Binding an archaeal MIP18 family-like domain with an antibody Fv

The starting design is an antibody Fv that sits against helices and loops of an archaeal MIP18 family-like domain-containing protein, chiefly through its heavy chain. The binding effects described here, like the structures behind them, are predicted rather than measured.

Target: MNRLQKKLQRRLVKAMGNWQDPHMDKPLTDSTYVQAVNISEEGNVRIRYQPSRPHCPCCLIDARALRRHLSEIKGVVSLQLDIVDVPASERWSRLVND

Starting design: VH: QVQLVQSGAEVKKPGSSVKVSCKASGGTSIINVYSWVRQAPGQGLEWMGWIIVTLDRTNYAQKFQGRVIITADESSNTAYMELNSLKSEDTAVYYCAKDEFDEPTSPHSHSTLYLGIWGQGTMVTVSS VL: DIVLTQTPLSLPVSLGDQASISCRSSQSVVDSNGNYAFHWYLQKPGQSPKLLIYKVSNRASGVPDRFSGSGSGTDFTLKISRVEAEDLGVYFCSQVTLDSIITFGAGTKLELK

Structure prediction before any mutation:
Amino acid sequence: MNRLQKKLQRRLVKAMGNWQDPHMDKPLTDSTYVQAVNISEEGNVRIRYQPSRPHCPCCLIDARALRRHLSEIKGVVSLQLDIVDVPASERWSRLVND
Amino acid sequence: QVQLVQSGAEVKKPGSSVKVSCKASGGTSIINVYSWVRQAPGQGLEWMGWIIVTLDRTNYAQKFQGRVIITADESSNTAYMELNSLKSEDTAVYYCAKDEFDEPTSPHSHSTLYLGIWGQGTMVTVSS
Amino acid sequence: DIVLTQTPLSLPVSLGDQASISCRSSQSVVDSNGNYAFHWYLQKPGQSPKLLIYKVSNRASGVPDRFSGSGSGTDFTLKISRVEAEDLGVYFCSQVTLDSIITFGAGTKLELK
Repeated sequence: MNRLQKKLQRRLVKAMGNWQDPHMDKPLTDSTYVQAVNISEEGNVRIRYQPSRPHCPCCLIDARALRRHLSEIKGVVSLQLDIVDVPASERWSRLVND
Repeated sequence: QVQLVQSGAEVKKPGSSVKVSCKASGGTSIINVYSWVRQAPGQGLEWMGWIIVTLDRTNYAQKFQGRVIITADESSNTAYMELNSLKSEDTAVYYCAKDEFDEPTSPHSHSTLYLGIWGQGTMVTVSS
Repeated sequence: DIVLTQTPLSLPVSLGDQASISCRSSQSVVDSNGNYAFHWYLQKPGQSPKLLIYKVSNRASGVPDRFSGSGSGTDFTLKISRVEAEDLGVYFCSQVTLDSIITFGAGTKLELK
């Protein structure tokens, strides 16, 4: 990773570490929830994310808020929060990133 | 302002089915969740279930599992509740409600749902 | 399975009285941030229910400030500082689980003496 990617990674880890989910018994940065973070040289971010309660509409709203919060971090050009390992994950991803 | 308009009153025989419609008009949130709630005469409110329209995901109260089917048509902004194998105790007013959510404004908050917008109700009478 | 117990089930009042309605949950449902998904609805005679108070203490749009909600744990209260004629009807408490399962209390009928 170049210098900009390392800065973005530190900012993302800090922001995710400050995120509280009422259903989680582990920090958001645990591999159970955030499975991968990819940062391009330009600052395009792609995160693979499994919601804590995939059958609950509140988790969808919370995931949208999480994506919005992370996308506002200085240096992020774009942020995609890919919802994985849940029923209807493709539809989830569209609603979350819309 | 969002408004929910339900189909008209119905009279049904025991053993039959009923399907009530609920059409939304006006602006809606990006997440469309409808709940169905019934109220027997002189009684309280019973939540029957909800549907997340764009995910085609339902959840039913245990009491109604196996008898209720909640569906929606995204193109017409209409939700439906079908109740099968009707009995006299199913005589009630059936309400649709659109679930609303507080969208989190900080990383320390959590969304939850509440029934912010209600339809006018549909009386279903089951009599032999 | 959550059971909400409202007291009283019937509350006769005179206009201008203070009114207090209690709702007790069989179990506490609080998120890790300390929030409760606990709500109050009012059903006026001949009308659909309407949201009155959400998340314990927040008044819904158009609800006058004579209505207040409070509580924590398993015990929640709705208060009306001065009852007006338009306040008559049935008040329902509601609790929503973290899996978005909705439960109602049996209701409290606020009626004239």

Binder residues carry H: for the heavy chain or L: for the light chain, numbered sequentially along each; target residues have no prefix. CDR-H1 and CDR-H2 lie over Pro57, Leu60, Ile61 and the helix bearing Arg91, Trp92 and Leu95. CDR-H3 reaches from Asp62 and Arg68 across to Trp19 and Gln20, while the light chain meets Pro22, His23 and Arg53. Each step modifies the current lead, initially this design, and is compared with it.

Step 1. The substitutions are H:Ile30 to Lys, H:Thr54 to Glu and L:Asn33 to Asp. H:Ile30 rests against Arg64, H:Thr54 touches Leu95 and bonds to Arg91 through its backbone, and L:Asn33 grazes Gln20. Computed for this trio: tighter binding, making it the current lead. H:Lys30 forms a salt bridge with Asp98, H:Glu54 keeps the old contacts, and L:Asp33 has no lasting partner. The new charge pair plausibly helps, though its effect is not isolated.

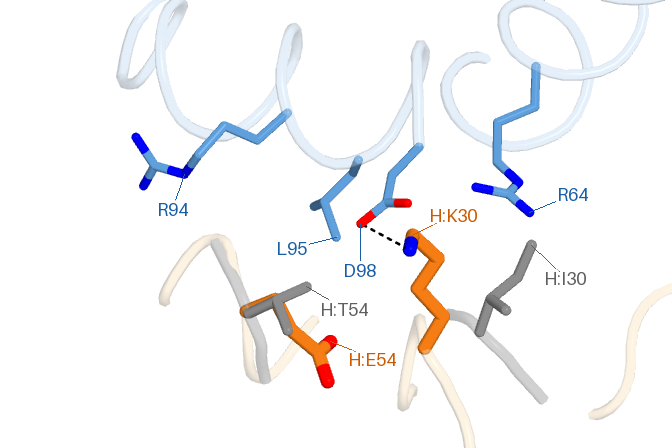
H:Ile30 to Lys and H:Thr54 to Glu near Arg64, Leu95 and Asp98, with old side chains gray, new ones orange and target residues blue. Only one of the repeated predictions is pictured each time, with dashes for its possible hydrogen bonds; the discussion ignores those that don't recur across predictions.

Step 2. Next come H:Val33 to Leu, H:Ile52 to Trp and H:Pro107 to Tyr. The first two sites lie by Pro57; H:Pro107 touches Trp19 and His69 and shares a backbone hydrogen bond with Gln20. The prediction is a worse binder, so the lead stays. H:Leu33 packs against Pro57 and H:Trp52 spreads to Cys56, Leu60 and Trp92, but H:Tyr107 gives up Trp19 and Gln20, touching Asn18 and His69. Extra packing apparently cannot offset a disturbed CDR-H3.

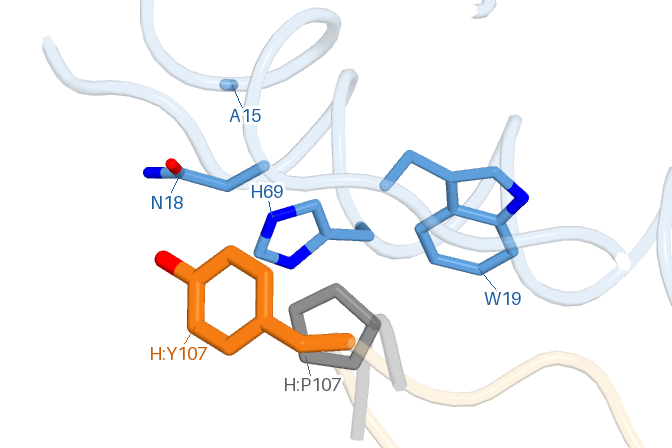
H:Pro107 to Tyr beside Asn18, Trp19 and His69.

Step 3. We take H:Pro104 to Leu, H:Thr112 to Gln and L:Ser100 to Thr, at sites that touch Ala65, brush Cys58 and pack against Pro57, respectively. With these, the binder is expected to grip the target worse. Both heavy-chain replacements lack stable contacts, and L:Thr100 moves to Cys56. The pose shifts, breaking hydrogen bonds to the Gln20 and Cys58 backbones. Proline's rigidity may help hold CDR-H3 in shape.

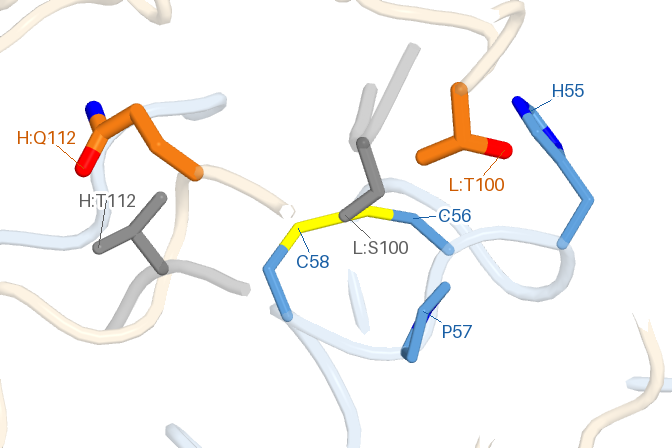
L:Ser100 to Thr and H:Thr112 to Gln near Cys56, Pro57 and Cys58.

Step 4. CDR-H2 receives H:Ile52 to Leu and H:Arg57 to Thr. The isoleucine lies on Pro57, and the arginine packs and hydrogen-bonds with His55. Computed for the pair: tighter binding, and a new current lead. H:Leu52 reaches Leu60 as well as Pro57, while H:Thr57 only skims His55. Elsewhere, H:His108 gains a hydrogen bond to Asn18. Leucine's different branching may suit this nonpolar patch, and the His55 bond seems dispensable.

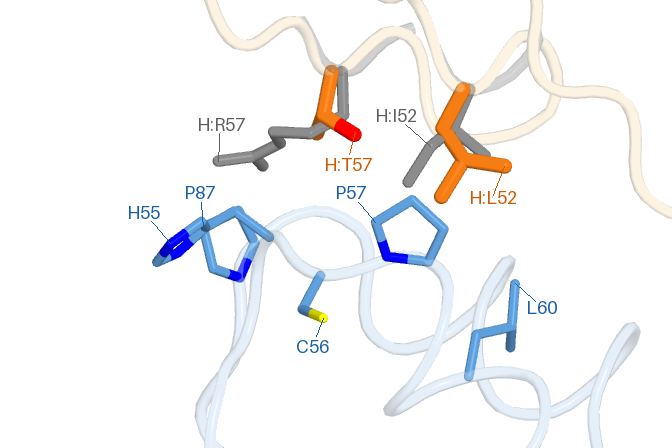
H:Ile52 to Leu and H:Arg57 to Thr around His55, Pro57 and Leu60.

Step 5. H:Lys30 to Tyr and H:Glu103 to Asp alter the residues salt-bridged to Asp98 and Arg68. The model gives a worse binder. H:Tyr30 packs and hydrogen-bonds with Arg64 instead, and H:Asp103 scarcely reaches Arg68. Losing both bridges is the likely cost: aspartate keeps the charge but is one carbon shorter.

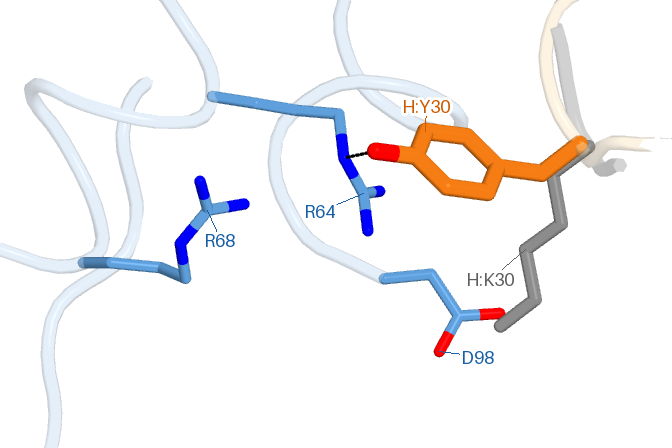
H:Lys30 to Tyr with Arg64, Arg68 and Asp98.

Step 6. The substitutions are H:Lys30 to Asn, H:Leu55 to Tyr and H:His108 to Tyr. The lysine pairs with Asp98; the leucine nestles among Leu60, Arg91, Trp92 and Leu95; the histidine bonds to Asn18 and touches Gln20. With them, the predicted grip is far worse. H:Asn30 offers Asp98 a neutral hydrogen bond, H:Tyr55 turns toward Pro87 and Ala88 while retaining only Trp92, and H:Tyr108 merely leans on Asn18. Weakening three anchors together probably explains the large drop.

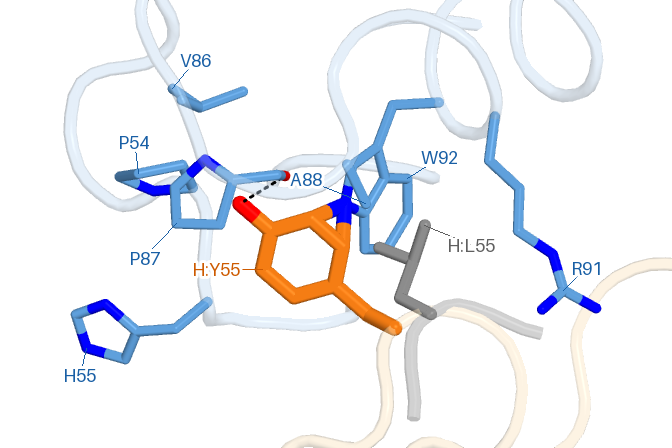
H:Leu55 to Tyr among Pro87, Ala88, Arg91 and Trp92.

Step 7. Now consider H:Lys30 to Glu, H:Thr57 to Gly and L:Asp99 to Tyr. The old residues bridge to Asp98, graze His55 and bridge to Arg53, respectively. Computed for this set: weaker binding. H:Glu30 pairs with Arg64, H:Gly57 still grazes His55, and L:Tyr99 packs and hydrogen-bonds with Arg53. These contacts seem poor replacements for the two original charge pairs, and H:His108 also loses a bond to Asn18.

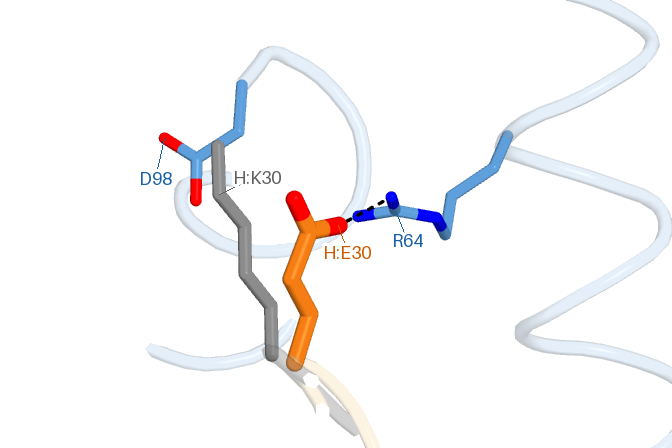
H:Lys30 to Glu with Arg64 and Asp98.

Step 8. We make H:Glu54 to Thr, H:Thr57 to Asp and H:Glu103 to Trp. H:Glu54 contacts Arg91 and Leu95, H:Thr57 skims His55, and H:Glu103 pairs with Arg68. The expected result is a worse binder. H:Thr54 keeps only Leu95, H:Asp57 hydrogen-bonds to His55, and H:Trp103 lies on Ile61. As in step 5, losing the Arg68 bridge may contribute.

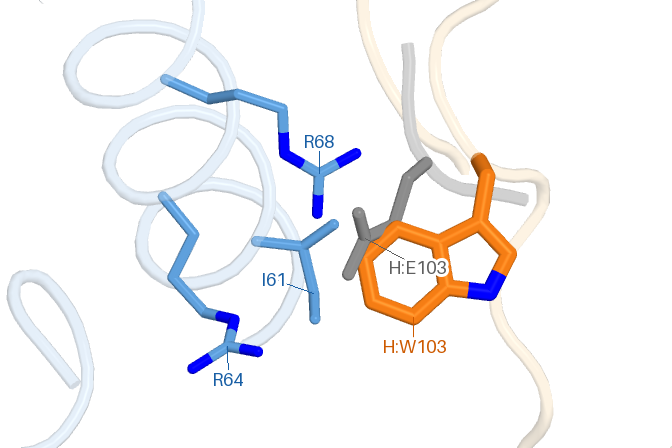
H:Glu103 to Trp near Ile61, Arg64 and Arg68.

Step 9. H:Asp99 to Ala, H:Thr112 to Ile and L:Ile101 to Arg change CDR3 residues that have no persistent target contact. With these, the binder is predicted to grip better, and it becomes the current lead. Of the three, only H:Ile112 touches the target, just brushing Cys58. Meanwhile H:Phe101 settles onto Pro57 and Cys58, and L:Asp31 onto Pro22. Direct contacts explain little here; the loops may be better positioned.

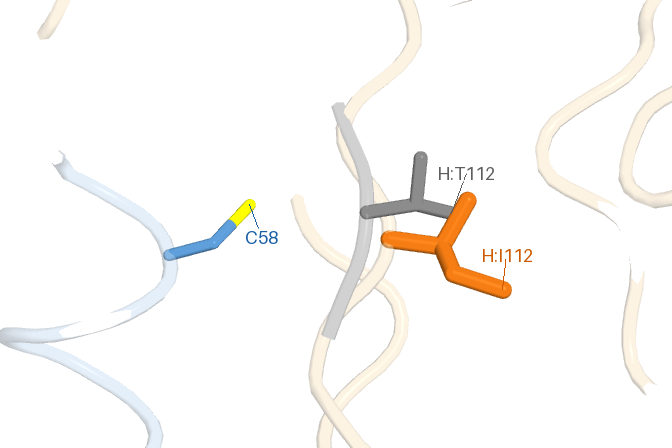
H:Thr112 to Ile beside Cys58.

Step 10. Next are H:Thr57 to Leu, H:Ser111 to Gly and L:Leu98 to Val. H:Thr57 now rests on His55, and L:Leu98 on Pro22 and His23. H:Ser111 touches Ile61 and hydrogen-bonds to the Cys58 backbone and twice to Asp62. Computed for the three: weaker binding. H:Leu57 keeps His55, L:Val98 loses Pro22, and H:Gly111 retains only its backbone bond to Asp62. Removing the serine hydroxyl probably matters.

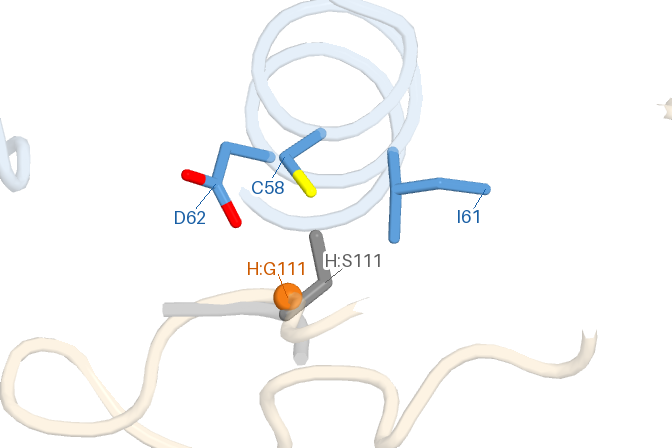
H:Ser111 to Gly with Cys58, Ile61 and Asp62.

Step 11. H:Thr57 to Gln, H:Glu103 to Trp and H:Ser111 to Arg affect the contact with His55, the Arg68 bridge and the bonds to Cys58 and Asp62. A far worse binder is predicted. H:Gln57 bonds to His55, and H:Trp103 keeps only Ile61. H:Arg111 reaches Trp19 and forms a salt bridge with Asp62, but loses serine's hydrogen bonds. Even a complementary charge may be too bulky here.

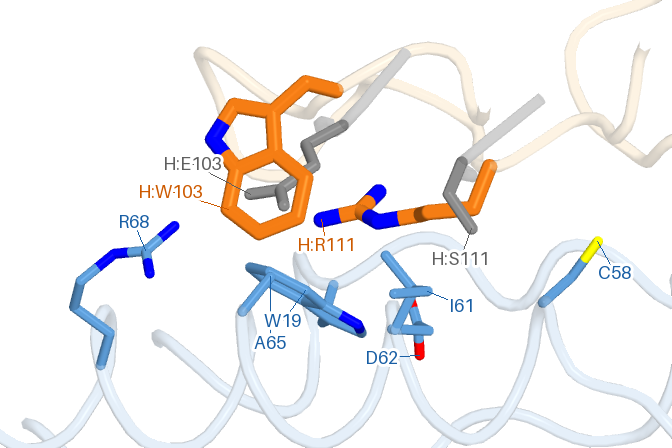
H:Ser111 to Arg and H:Glu103 to Trp near Trp19, Ile61, Asp62 and Arg68.

Step 12. We pair H:Ile31 to Leu with H:Ser111 to Asn. The isoleucine covers Leu60 and Ile61, while the serine links Cys58 and Asp62. With this pair, the modelled grip is much worse. H:Leu31 loses Ile61, and H:Asn111 bonds to Cys58 but lets go of Asp62. Taken with steps 10 and 11, this suggests the site needs both serine's small size and its hydroxyl.

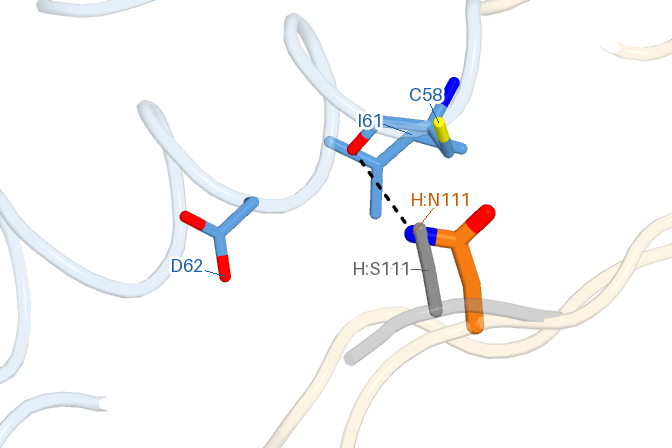
H:Ser111 to Asn with Cys58, Ile61 and Asp62.

Step 13. H:Ile31 to Leu returns alongside H:Pro104 to Gly and H:Pro107 to Val. H:Ile31 lies on Leu60 and Ile61, H:Pro104 on Ala65, and H:Pro107 by Trp19 and Gln20. Computed for this combination: far weaker binding. H:Leu31 keeps both partners and adds Leu95, but H:Gly104 disengages and H:Val107 only grazes Trp19 and His69. Hydrogen bonds to Asn18, Gln20 and Cys58 disappear, suggesting that the prolines organize the loop.

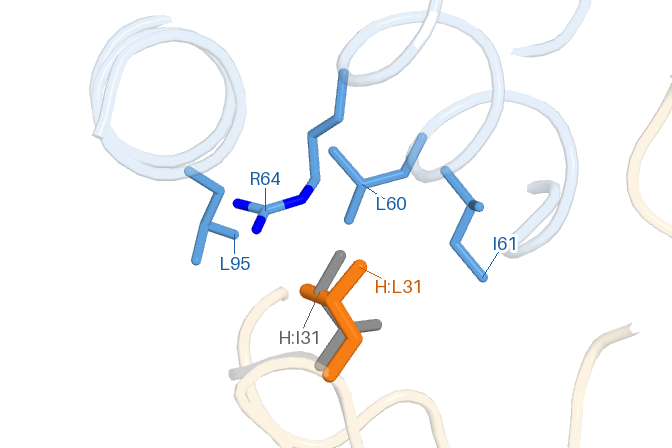
H:Ile31 to Leu near Leu60, Ile61 and Leu95.

Step 14. The substitutions are H:Ser29 to Phe, L:Val30 to Pro and L:Thr97 to Asp. Only the valine touches the target, lightly, at Pro22. The prediction is essentially no change in binding, and the lead is kept. L:Pro30 still brushes Pro22 and the others remain unengaged, although L:Asp31 slips off Pro22. These peripheral sites appear tolerant.

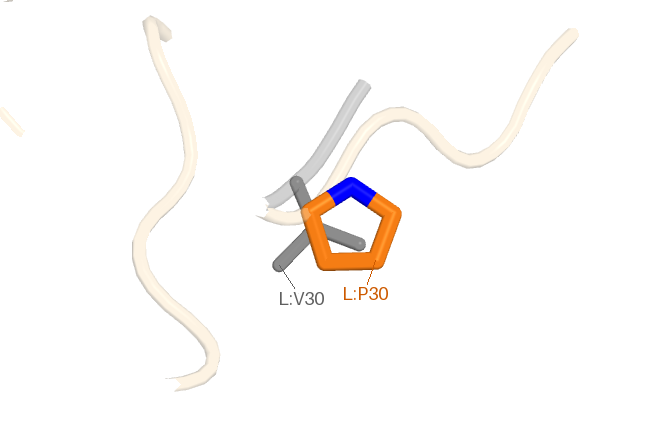
L:Val30 to Pro, with no target residue near enough to show.

Step 15. We make H:Thr57 to Lys and L:Leu98 to Tyr. The threonine touches His55; the leucine packs against Pro22 and His23 and bonds to His23 through its backbone. With these, the binder is expected to grip worse. H:Lys57 keeps His55, but L:Tyr98 retains only the backbone bond, and CDR-L1 loses contacts with Gln20 and Pro22. Leucine seems to fit here better than either tyrosine or the smaller valine.

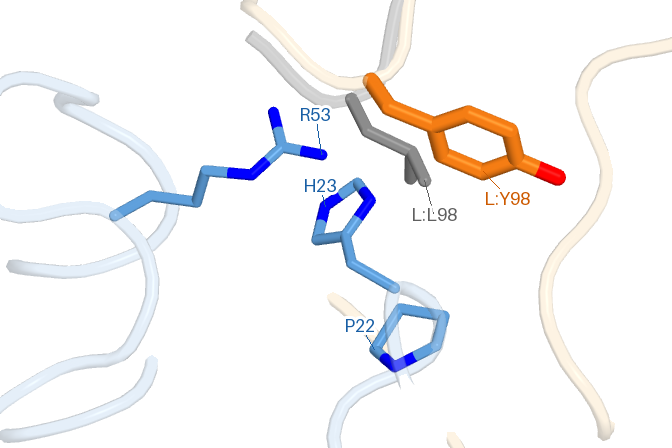
L:Leu98 to Tyr beside Pro22, His23 and Arg53.

The best design overall is the lead from step 9, which combines the substitutions of steps 1, 4 and 9. It has a confidently modelled interface and is predicted to bind far better than the start.

Final design: VH: QVQLVQSGAEVKKPGSSVKVSCKASGGTSKINVYSWVRQAPGQGLEWMGWILVELDTTNYAQKFQGRVIITADESSNTAYMELNSLKSEDTAVYYCAKAEFDEPTSPHSHSILYLGIWGQGTMVTVSS VL: DIVLTQTPLSLPVSLGDQASISCRSSQSVVDSDGNYAFHWYLQKPGQSPKLLIYKVSNRASGVPDRFSGSGSGTDFTLKISRVEAEDLGVYFCSQVTLDSRITFGAGTKLELK

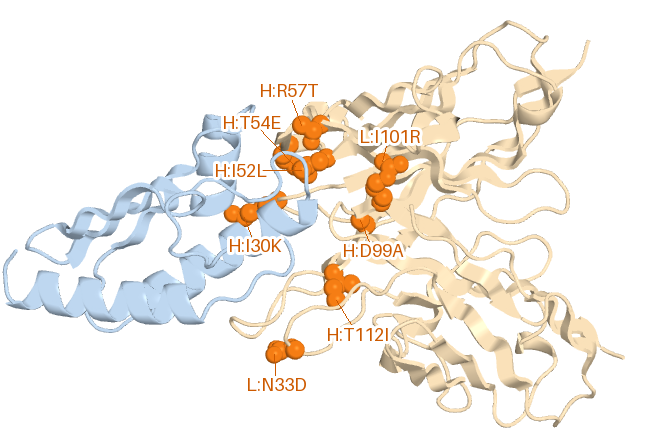
The final complex, with the target pale blue, the binder pale orange and side chains that differ from the start as orange spheres.

What does this target want? Every step changes several residues, so individual preferences remain inferences. The predictions favor a nonpolar center over Pro57, Leu60, Ile61, Trp92 and Leu95, supplied by H:Ile31, H:Trp50, H:Leu52, H:Leu55 and H:Phe101. Around it they favor matching charges with enough reach: H:Lys30 for Asp98, H:Glu103 for Arg68 and L:Asp99 for Arg53. In CDR-H3 they favor the small hydroxyl side chain of H:Ser111 at Cys58 and Asp62, H:His108 at Asn18, and rigid prolines at H:104 and H:107. L:Leu98 suits Pro22 and His23, and a modest threonine suffices at H:57.

The predictions argue against putting bulky aromatics in place of these fitted side chains, shortening or neutralizing the salt bridges, and replacing H:Ser111 or either proline. New contacts seldom appear to compensate when the CDR-H3 hydrogen bonds are lost.